User: The target is a transcriptional repressor from Chloroflexota.

Target sequence: MAWAAGAHAALVERLRGAGYKVTPPRLAVLQVIEQGGEHLNPNEILEQARAIHPALGRATVYRTLELLTQLGIVRPIFVGESGPTYIRADGNHHHLVCAHCGRVVDFDQCMADSMTQDLTRRFGFRVTSHLLEFYGVCADCQD

Starting minibinder: NAALRELRDALFVESYLLRKDLKRAEFKLDIVRVYIEDNGGRATPANAREEARLIRLIAELRGQIAVVLRQIAEVQRALQ

The predicted pose of the binder on its target:
């Protein structure tokens, strides 16, 4: 039986190209990550991957995420006081945090792109991604 | 008192950043412990060193957070 090339084929090829085996439990994890939204935490990944491979354990999820992190494919982020989520490494993350109440606001990608272009021009870097976090006091917490 | 309000705001930012570091360290410790359990409860030398490092870091961060929380309470009382 031939499986159609799907959304997960790029991650599978990247891992195999780097010399790693892609077992059926790992394949389930890769499918969830490739098809998932912008932010997935490990427990959500485990739950969704178990719909594909019911015997899947936490260690397989963490080892897979670690490999993807080492390969520069994903990275963990910590937003507010909730646990970590994983985003794609070429994804961008920009938010504003109220240090008093913990309110988090995502802000416009266009603003972040303008900053990136200015930094590239000024310093000659090729900027490949960014994580921007600003800390302040929201309107409700101001005196 | 503008100086006290500035100090309060800075202490809240410090508290937030310390708590974020604590959550990161706790997450890393959970991962190391999942790996140890997956290895039959036996830590490799690298995992044993990382577990010990993370336990010490977590204790240090909790101590720093406790200090900052006391400083916040002092500044808030001074502003009343």
């Amino acid at each position: 039986m031939a499986w159609a090339a799907g959304a997960h084929a790029a991650l599978v090829e990247r891992l195999r190209g780097a010399g790693y085996k892609v077992t059926p439990p790992r394949l389930a994890v890769l499918q969830v990550i490739e098809q998932g939204g912008e932010h997935l935490n490990p427990n959500e990944i485990l739950e969704q991957a178990r719909a594909i491979h019911p015997a899947l354990g936490r260690a397989t999820v963490y080892r897979t995420l670690e490999l993807l992190t080492q390969l520069g494919i994903v990275r963990p982020i910590f937003v507010g006081e909730s646990g970590p989520t994983y985003i794609r490494a070429d994804g961008n993350h920009h938010h504003l945090v109220c240090a008093h109440c913990g309110r988090v606001v995502d802000f416009d990608q266009c603003m972040a792109d303008s900053m990136t272009q200015d930094l590239t021009r000024r310093f000659g870097f090729r900027v490949t991604s960014h994580l921007l976090e600003f800390y302040g006091v929201c309107a409700d917490c101001q005196d | 008192n503008a100086a006290l309000r500035e100090l309060r705001d800075a202490l809240f930012v410090e508290s937030y950043l310390l708590r974020k570091d604590l959550k990161r360290a706790e997450f890393k410790l959970d991962i190391v412990r999942v790996y140890i359990e997956d290895n039959g409860g036996r830590a490799t030398p690298a995992n044993a060193r990382e577990e010990a490092r993370l336990i010490r870091l977590i204790a240090e961060l909790r101590g720093q957070i406790a200090v900052v929380l006391r400083q916040i309470a002092e500044v808030q009382r001074a502003l009343q």

Model: All structures and effects on binding here are a prediction model's estimates, not measurements.

User: Binder Arg8 rests against target His100 and forms a salt bridge with Asp143. Would Arg8Asn be considered an affinity-maturing change?

Model: No, predicted affinity stays flat. Asparagine loses the bridge and only grazes His100, so these contacts seem dispensable. The starting design remains the incumbent.

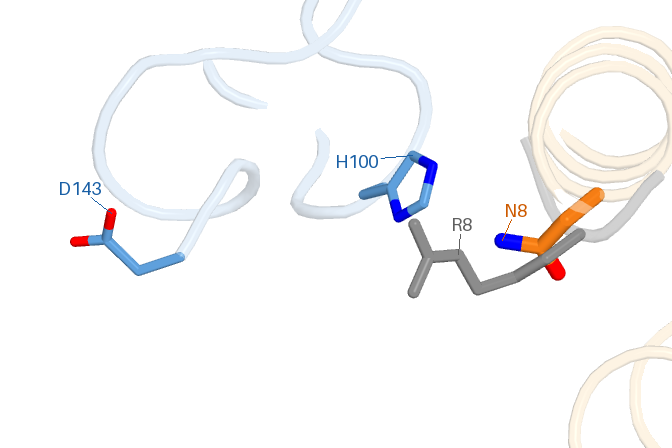
Arg8Asn, with the old side chain gray, the new one orange, and target His100 and Asp143 blue. Throughout, dashed lines are the polar contacts of just the one model drawn; the text counts only contacts that most of the models share.

User: Binder Arg24 lies against target Phe78. Does Arg24Gln do anything to binding at all?

Model: Not really, it's predicted to be neutral, and the incumbent stays. Glutamine still meets Phe78, suggesting this contact needs no positive charge.

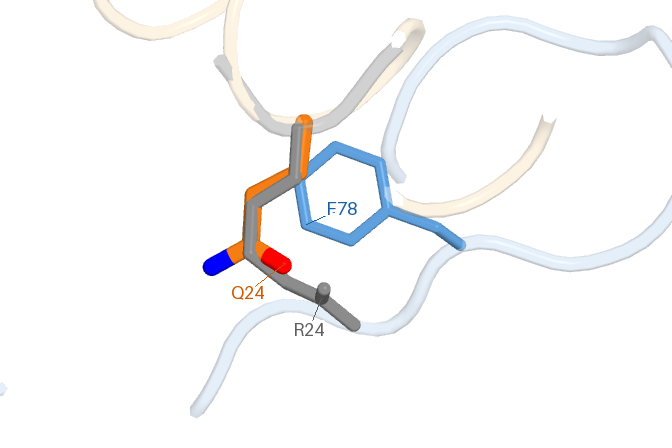
Arg24Gln beside target Phe78.

User: Does Ala10Glu/Lys20Phe/Asn47Asp/Ile65Val reduce binding? Of these binder residues, only Lys20 steadily touches the target, leaning on Phe78 and pairing with Glu133.

Model: Yes, it reduces predicted binding and is dropped. Phenylalanine keeps the Phe78 contact but cannot pair with Glu133, while binder Lys23 gains a hydrogen bond to the target's Gly80 backbone. The lost salt bridge is a plausible cause, though the other substitutions may contribute.

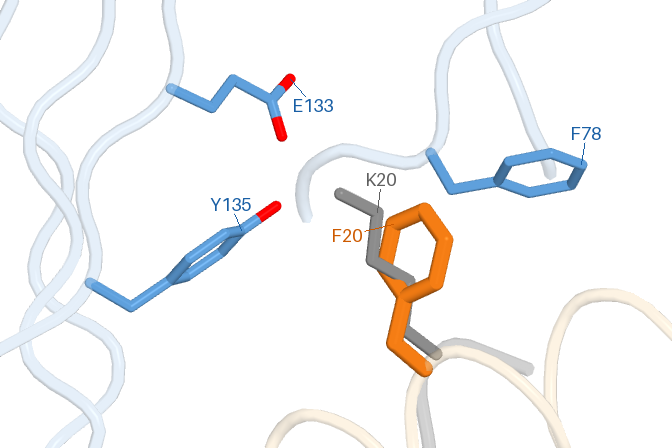
Lys20Phe with target Phe78, Glu133 and Tyr135.

User: Binder Val13 sits against target Ala99 and Tyr135. Tell me if Val13Asp compromises binding.

Model: No, modelled binding is intact, and the incumbent stays. Aspartate only brushes those residues, while binder Lys23 picks up the hydrogen bond to target Gly80. That may compensate, or the valine may simply contribute little.

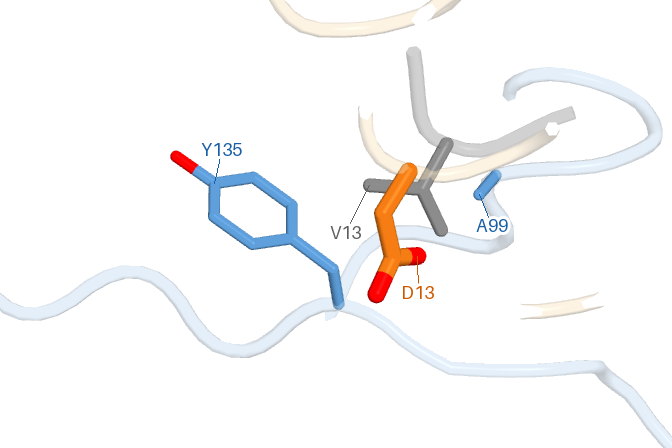
Val13Asp near target Ala99 and Tyr135.

User: Binder Phe27 nestles among target Pro42, Tyr62, Phe78, Pro84 and Tyr86. Does Phe27Ile make the binder stick better?

Model: No, it makes predicted binding worse, so Phe27 stays. Isoleucine reaches only Phe78 and Pro84, and binder Asp30 loses its hydrogen bond to target Tyr62. This pocket of aromatics and prolines probably needs a broad ring to fill it.

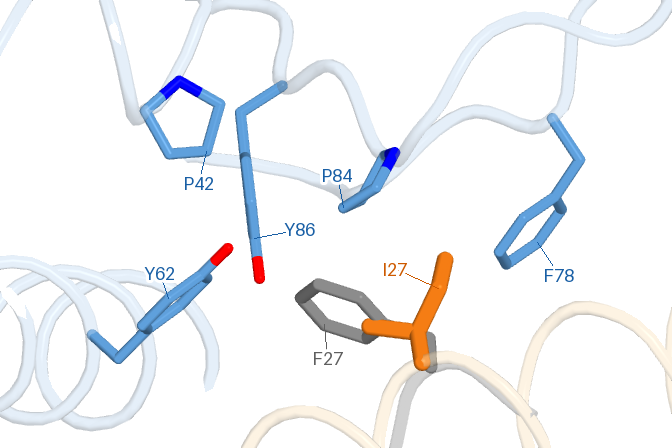
Phe27Ile among target Pro42, Tyr62, Phe78, Pro84 and Tyr86.

User: Binder Arg19 just skims target Glu81. Give me a call on Arg19Lys: keep, cut, or indifferent?

Model: Indifferent; computed binding is flat, so the incumbent stands. Lysine makes no lasting target contact, but there is apparently little to lose.

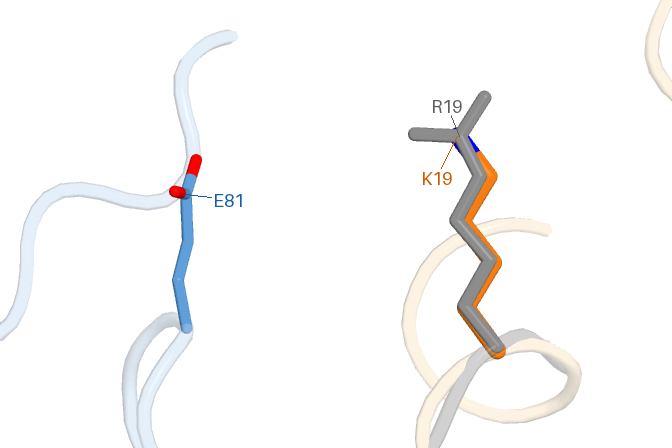
Arg19Lys near target Glu81.

User: Binder Asp38 touches target Ala59 and forms a salt bridge with Arg63. Would Asp38Glu mature affinity?

Model: No, expected affinity stays level, and Asp38 remains. Glutamate preserves both contacts, so the flexible arginine seems to accommodate either length of acid.

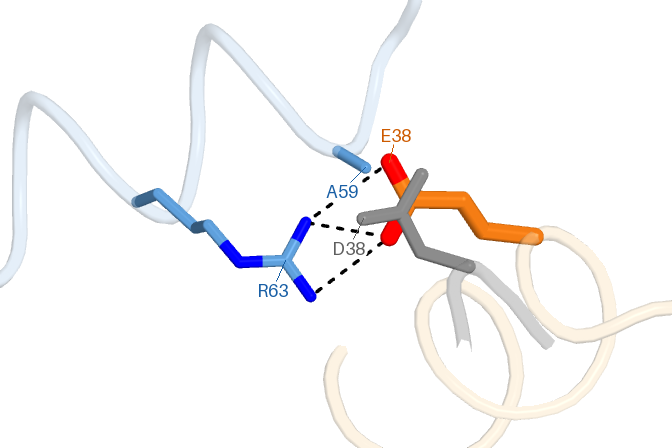
Asp38Glu with target Ala59 and Arg63.

User: Binder Val34 lies against Arg58, Ala59 and Tyr62 on a target helix. Does Val34Thr affect binding at all?

Model: Yes, it strengthens predicted binding, and this variant becomes the incumbent. Threonine keeps those contacts and adds a hydrogen bond to Arg58. It likely helps by offering a hydroxyl to a charged neighbour while retaining valine's branched shape.

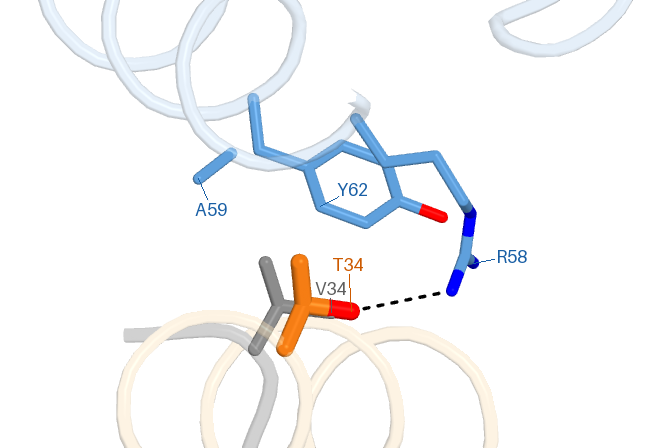
Val34Thr against target Arg58, Ala59 and Tyr62.

User: In this incumbent, Phe12 meets target Ala99 and His100, and binder Leu17 meets target Tyr135. Binder Lys23 pairs with target Glu81, and binder Asp38 still engages target Ala59 and Arg63. Does Phe12Asn/Leu17Asp/Lys23Tyr/Asp38Asn reduce binding?

Model: Yes, predicted binding falls sharply, and the variant is discarded. It has no reliable placement on the target, so its contacts are unknown. Removing hydrophobic packing and salt bridges together may be too much, but no single substitution can be blamed.

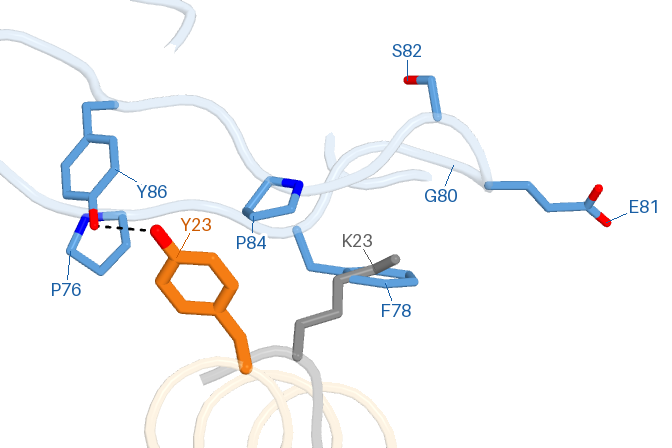
Lys23Tyr with nearby target residues including Phe78, Gly80 and Glu81.

User: Tell me if Val13Tyr/Tyr16Trp/Arg24Thr/Phe27Val compromises binding. Binder Val13 and Tyr16 touch target Tyr135, with Tyr16 also reaching target Val97. Binder Arg24 rests on target Phe78, and binder Phe27 fills its pocket.

Model: Yes, modelled binding is severely compromised, so the incumbent stays. No trustworthy bound arrangement emerges. Valine may underfill the pocket, as isoleucine appears to, while the larger rings could crowd the target's strands.

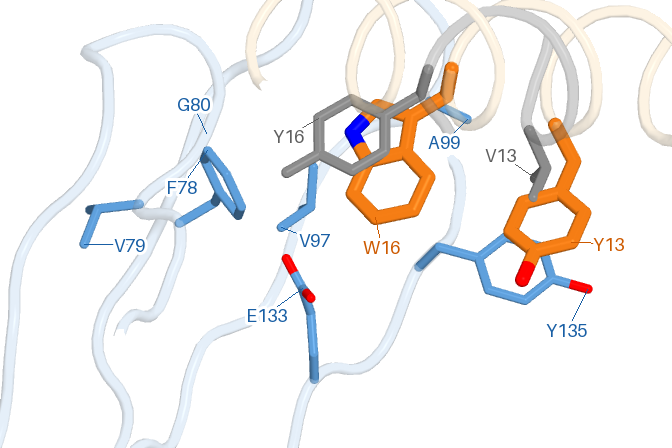
Tyr16Trp and Val13Tyr with target residues including Val97, Ala99 and Tyr135.

User: Binder Phe12 covers target Ala99 and His100. In your view, does Phe12His make the binder stick better?

Model: No, predicted binding stays roughly where it is, and the substitution is not adopted. Histidine covers the same residues, suggesting this loop tolerates a more polar partner.

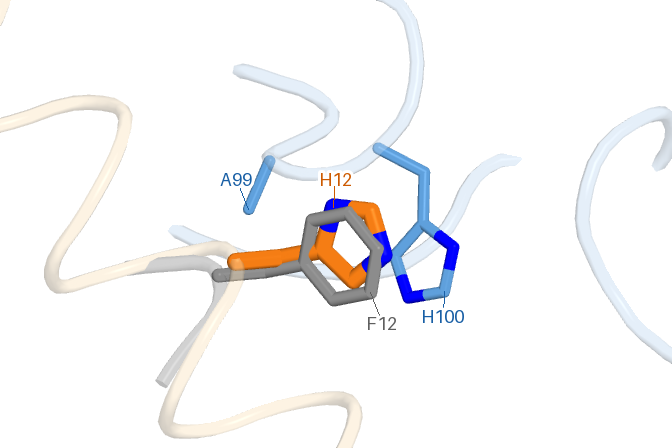
Phe12His beside target Ala99 and His100.

User: Binder Val13 and Leu17 contact target Tyr135, and binder Phe27 occupies the pocket. Binder Asp30 pairs with target Arg58 and hydrogen-bonds to Tyr62. Your call on Val13Ile/Leu17Glu/Phe27Ala/Asp30Trp: keep, cut, or indifferent?

Model: Cut; computed binding worsens greatly. The binder's position becomes too uncertain to assign contacts. Emptying the pocket while removing the adjacent acid is a likely cause, though the substitutions' effects cannot be separated.

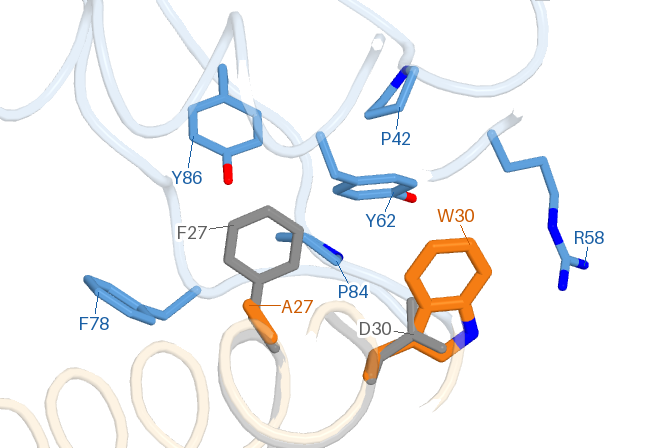
Phe27Ala and Asp30Trp with target residues including Arg58, Tyr62, Phe78 and Tyr86.

User: Binder Tyr35 lies along target Ala59, Tyr62 and Arg63, hydrogen-bonding to Glu66 and the Arg63 backbone. Would Tyr35Trp count as affinity maturation?

Model: No, it erodes predicted affinity, so Tyr35 stays. Tryptophan presses against Tyr62, Arg63 and Glu66 but makes neither hydrogen bond. Extra ring surface apparently cannot replace those polar contacts.

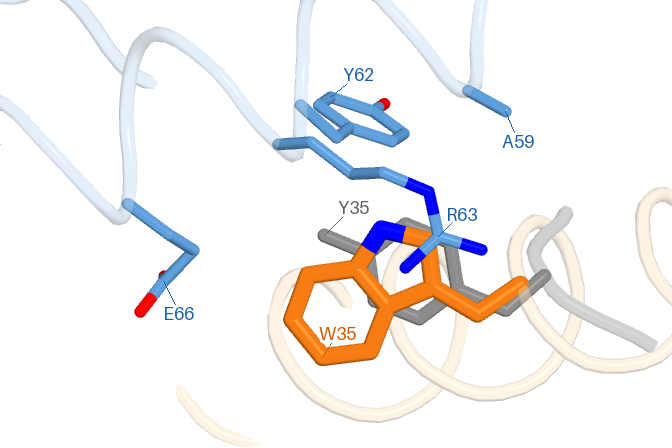
Tyr35Trp with target Ala59, Tyr62, Arg63 and Glu66.

User: Does Phe12Lys/Leu17Asp/Arg24Gly/Tyr35Phe do anything to binding? In order, the original binder residues touch the target at Ala99 and His100, at Tyr135, at Phe78, and along the helix bearing Glu66.

Model: Yes, it weakens predicted binding drastically and is dropped. Binder Lys12 keeps the loop contacts, Asp17 hydrogen-bonds to target Tyr135, and binder Tyr16 gains contact with target Gly80. However, the glycine hardly reaches Phe78, and binder Phe35 rests on target Tyr62 and Arg63 without hydrogen bonds. Together, the losses presumably outweigh the gains.

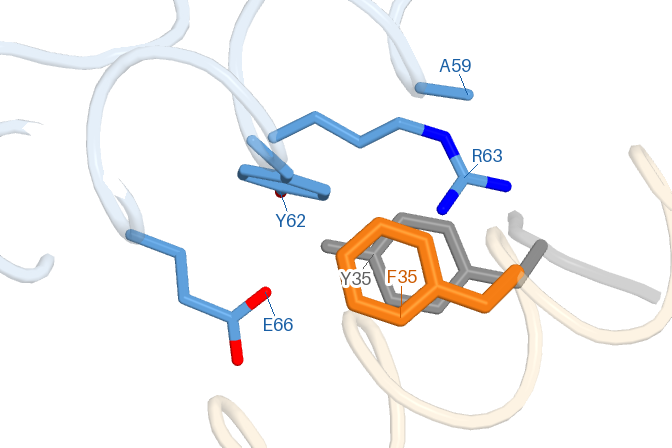
Tyr35Phe with target Ala59, Tyr62, Arg63 and Glu66.

User: Does Phe12Trp/Lys28Glu/Ile31Met/Glu50Arg reduce binding? Binder Phe12 touches target Ala99 and His100, and binder Ile31 touches target Tyr62. Lys28 and Glu50 have no steady target partner.

Model: No, it increases predicted binding, making this variant the incumbent. Tryptophan keeps the loop contacts, methionine spans target Tyr62 and Glu66, and binder Glu28 remains unengaged. Arg50, on the binder's second helix, forms a salt bridge with Glu66. Fuller engagement of that acid may explain the gain, but the credit belongs to the whole set.

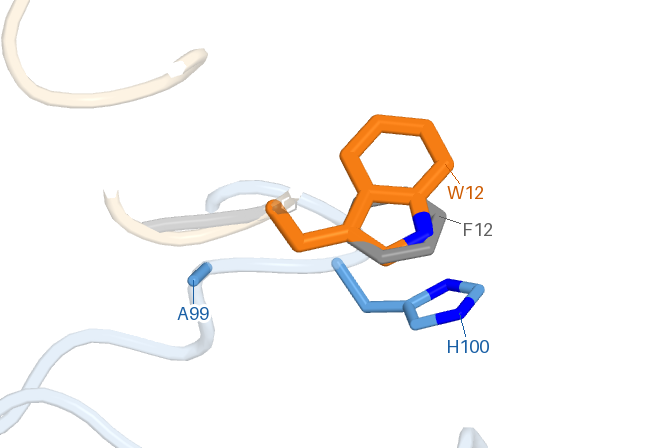
Phe12Trp beside target Ala99 and His100.

User: Binder Tyr16 now touches target Val97, Ala99 and Tyr135. On the binder, Phe27 fills the pocket, Gln76 has no steady partner, and Arg24 meets target Phe78. Tell me if Tyr16Asn/Arg24His/Phe27Met/Gln76Tyr compromises binding.

Model: Yes, expected binding is badly compromised, and the incumbent stands. There is no dependable complex to inspect, though losing the aromatic rings at binder positions 16 and 27 together is a plausible cause.

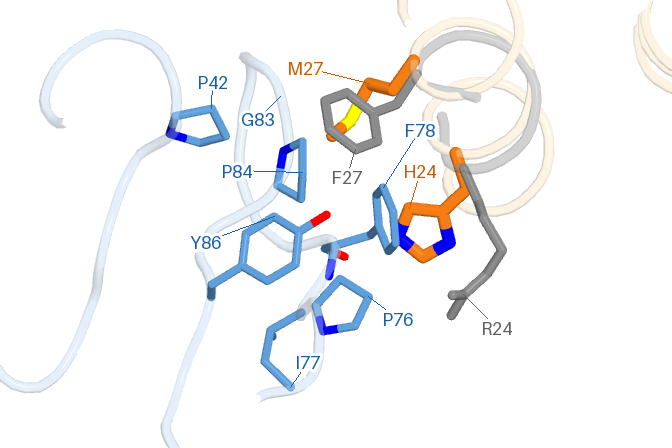
Phe27Met and Arg24His overlaid on the incumbent's pose, with target residues including Pro42, Phe78, Pro84 and Tyr86.

User: Which design is best overall?

Model: The one carrying Phe12Trp/Lys28Glu/Ile31Met/Val34Thr/Glu50Arg. It is predicted to bind far better than the start, with a confidently modelled interface.

Final sequence: NAALRELRDALWVESYLLRKDLKRAEFELDMVRTYIEDNGGRATPANARREARLIRLIAELRGQIAVVLRQIAEVQRALQ

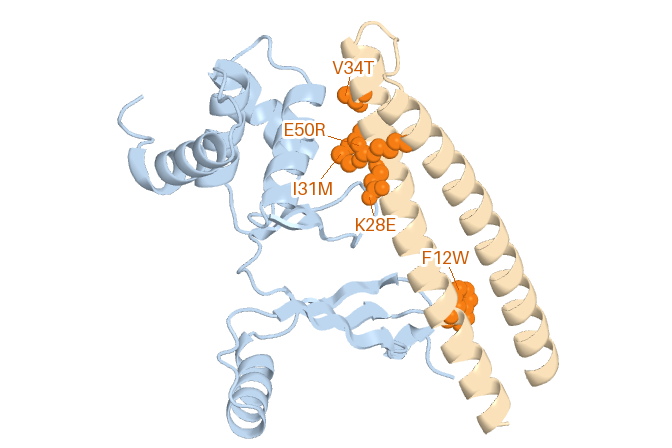
The final complex, with the target pale blue, the binder pale orange, and side chains that differ from the start as orange spheres.

User: What does this target want from a binder?

Model: The predictions favor a long helix combining aromatic packing with well-placed polar groups. Single substitutions support phenylalanine at binder position 27 to fill the ring-lined pocket, tyrosine at 35 to hydrogen-bond with target Glu66, and threonine at 34 beside target Arg58. The threonine's hydrogen bond is absent from the final model, so that explanation remains tentative.

Evidence from combined substitutions is less direct. It favors keeping binder Tyr16 and Leu17 against target Tyr135, and binder Lys20 and Asp30 opposite target Glu133 and Arg58, respectively. It also favors the set that brings binder Met31 and Arg50 to target Glu66.

Binder positions 8, 12, 13, 19, 24 and 38 each tolerate the lone substitution tried there. The predictions discourage shrinking Phe27, giving up Tyr35's hydroxyl, or stripping several packing contacts and salt bridges at once.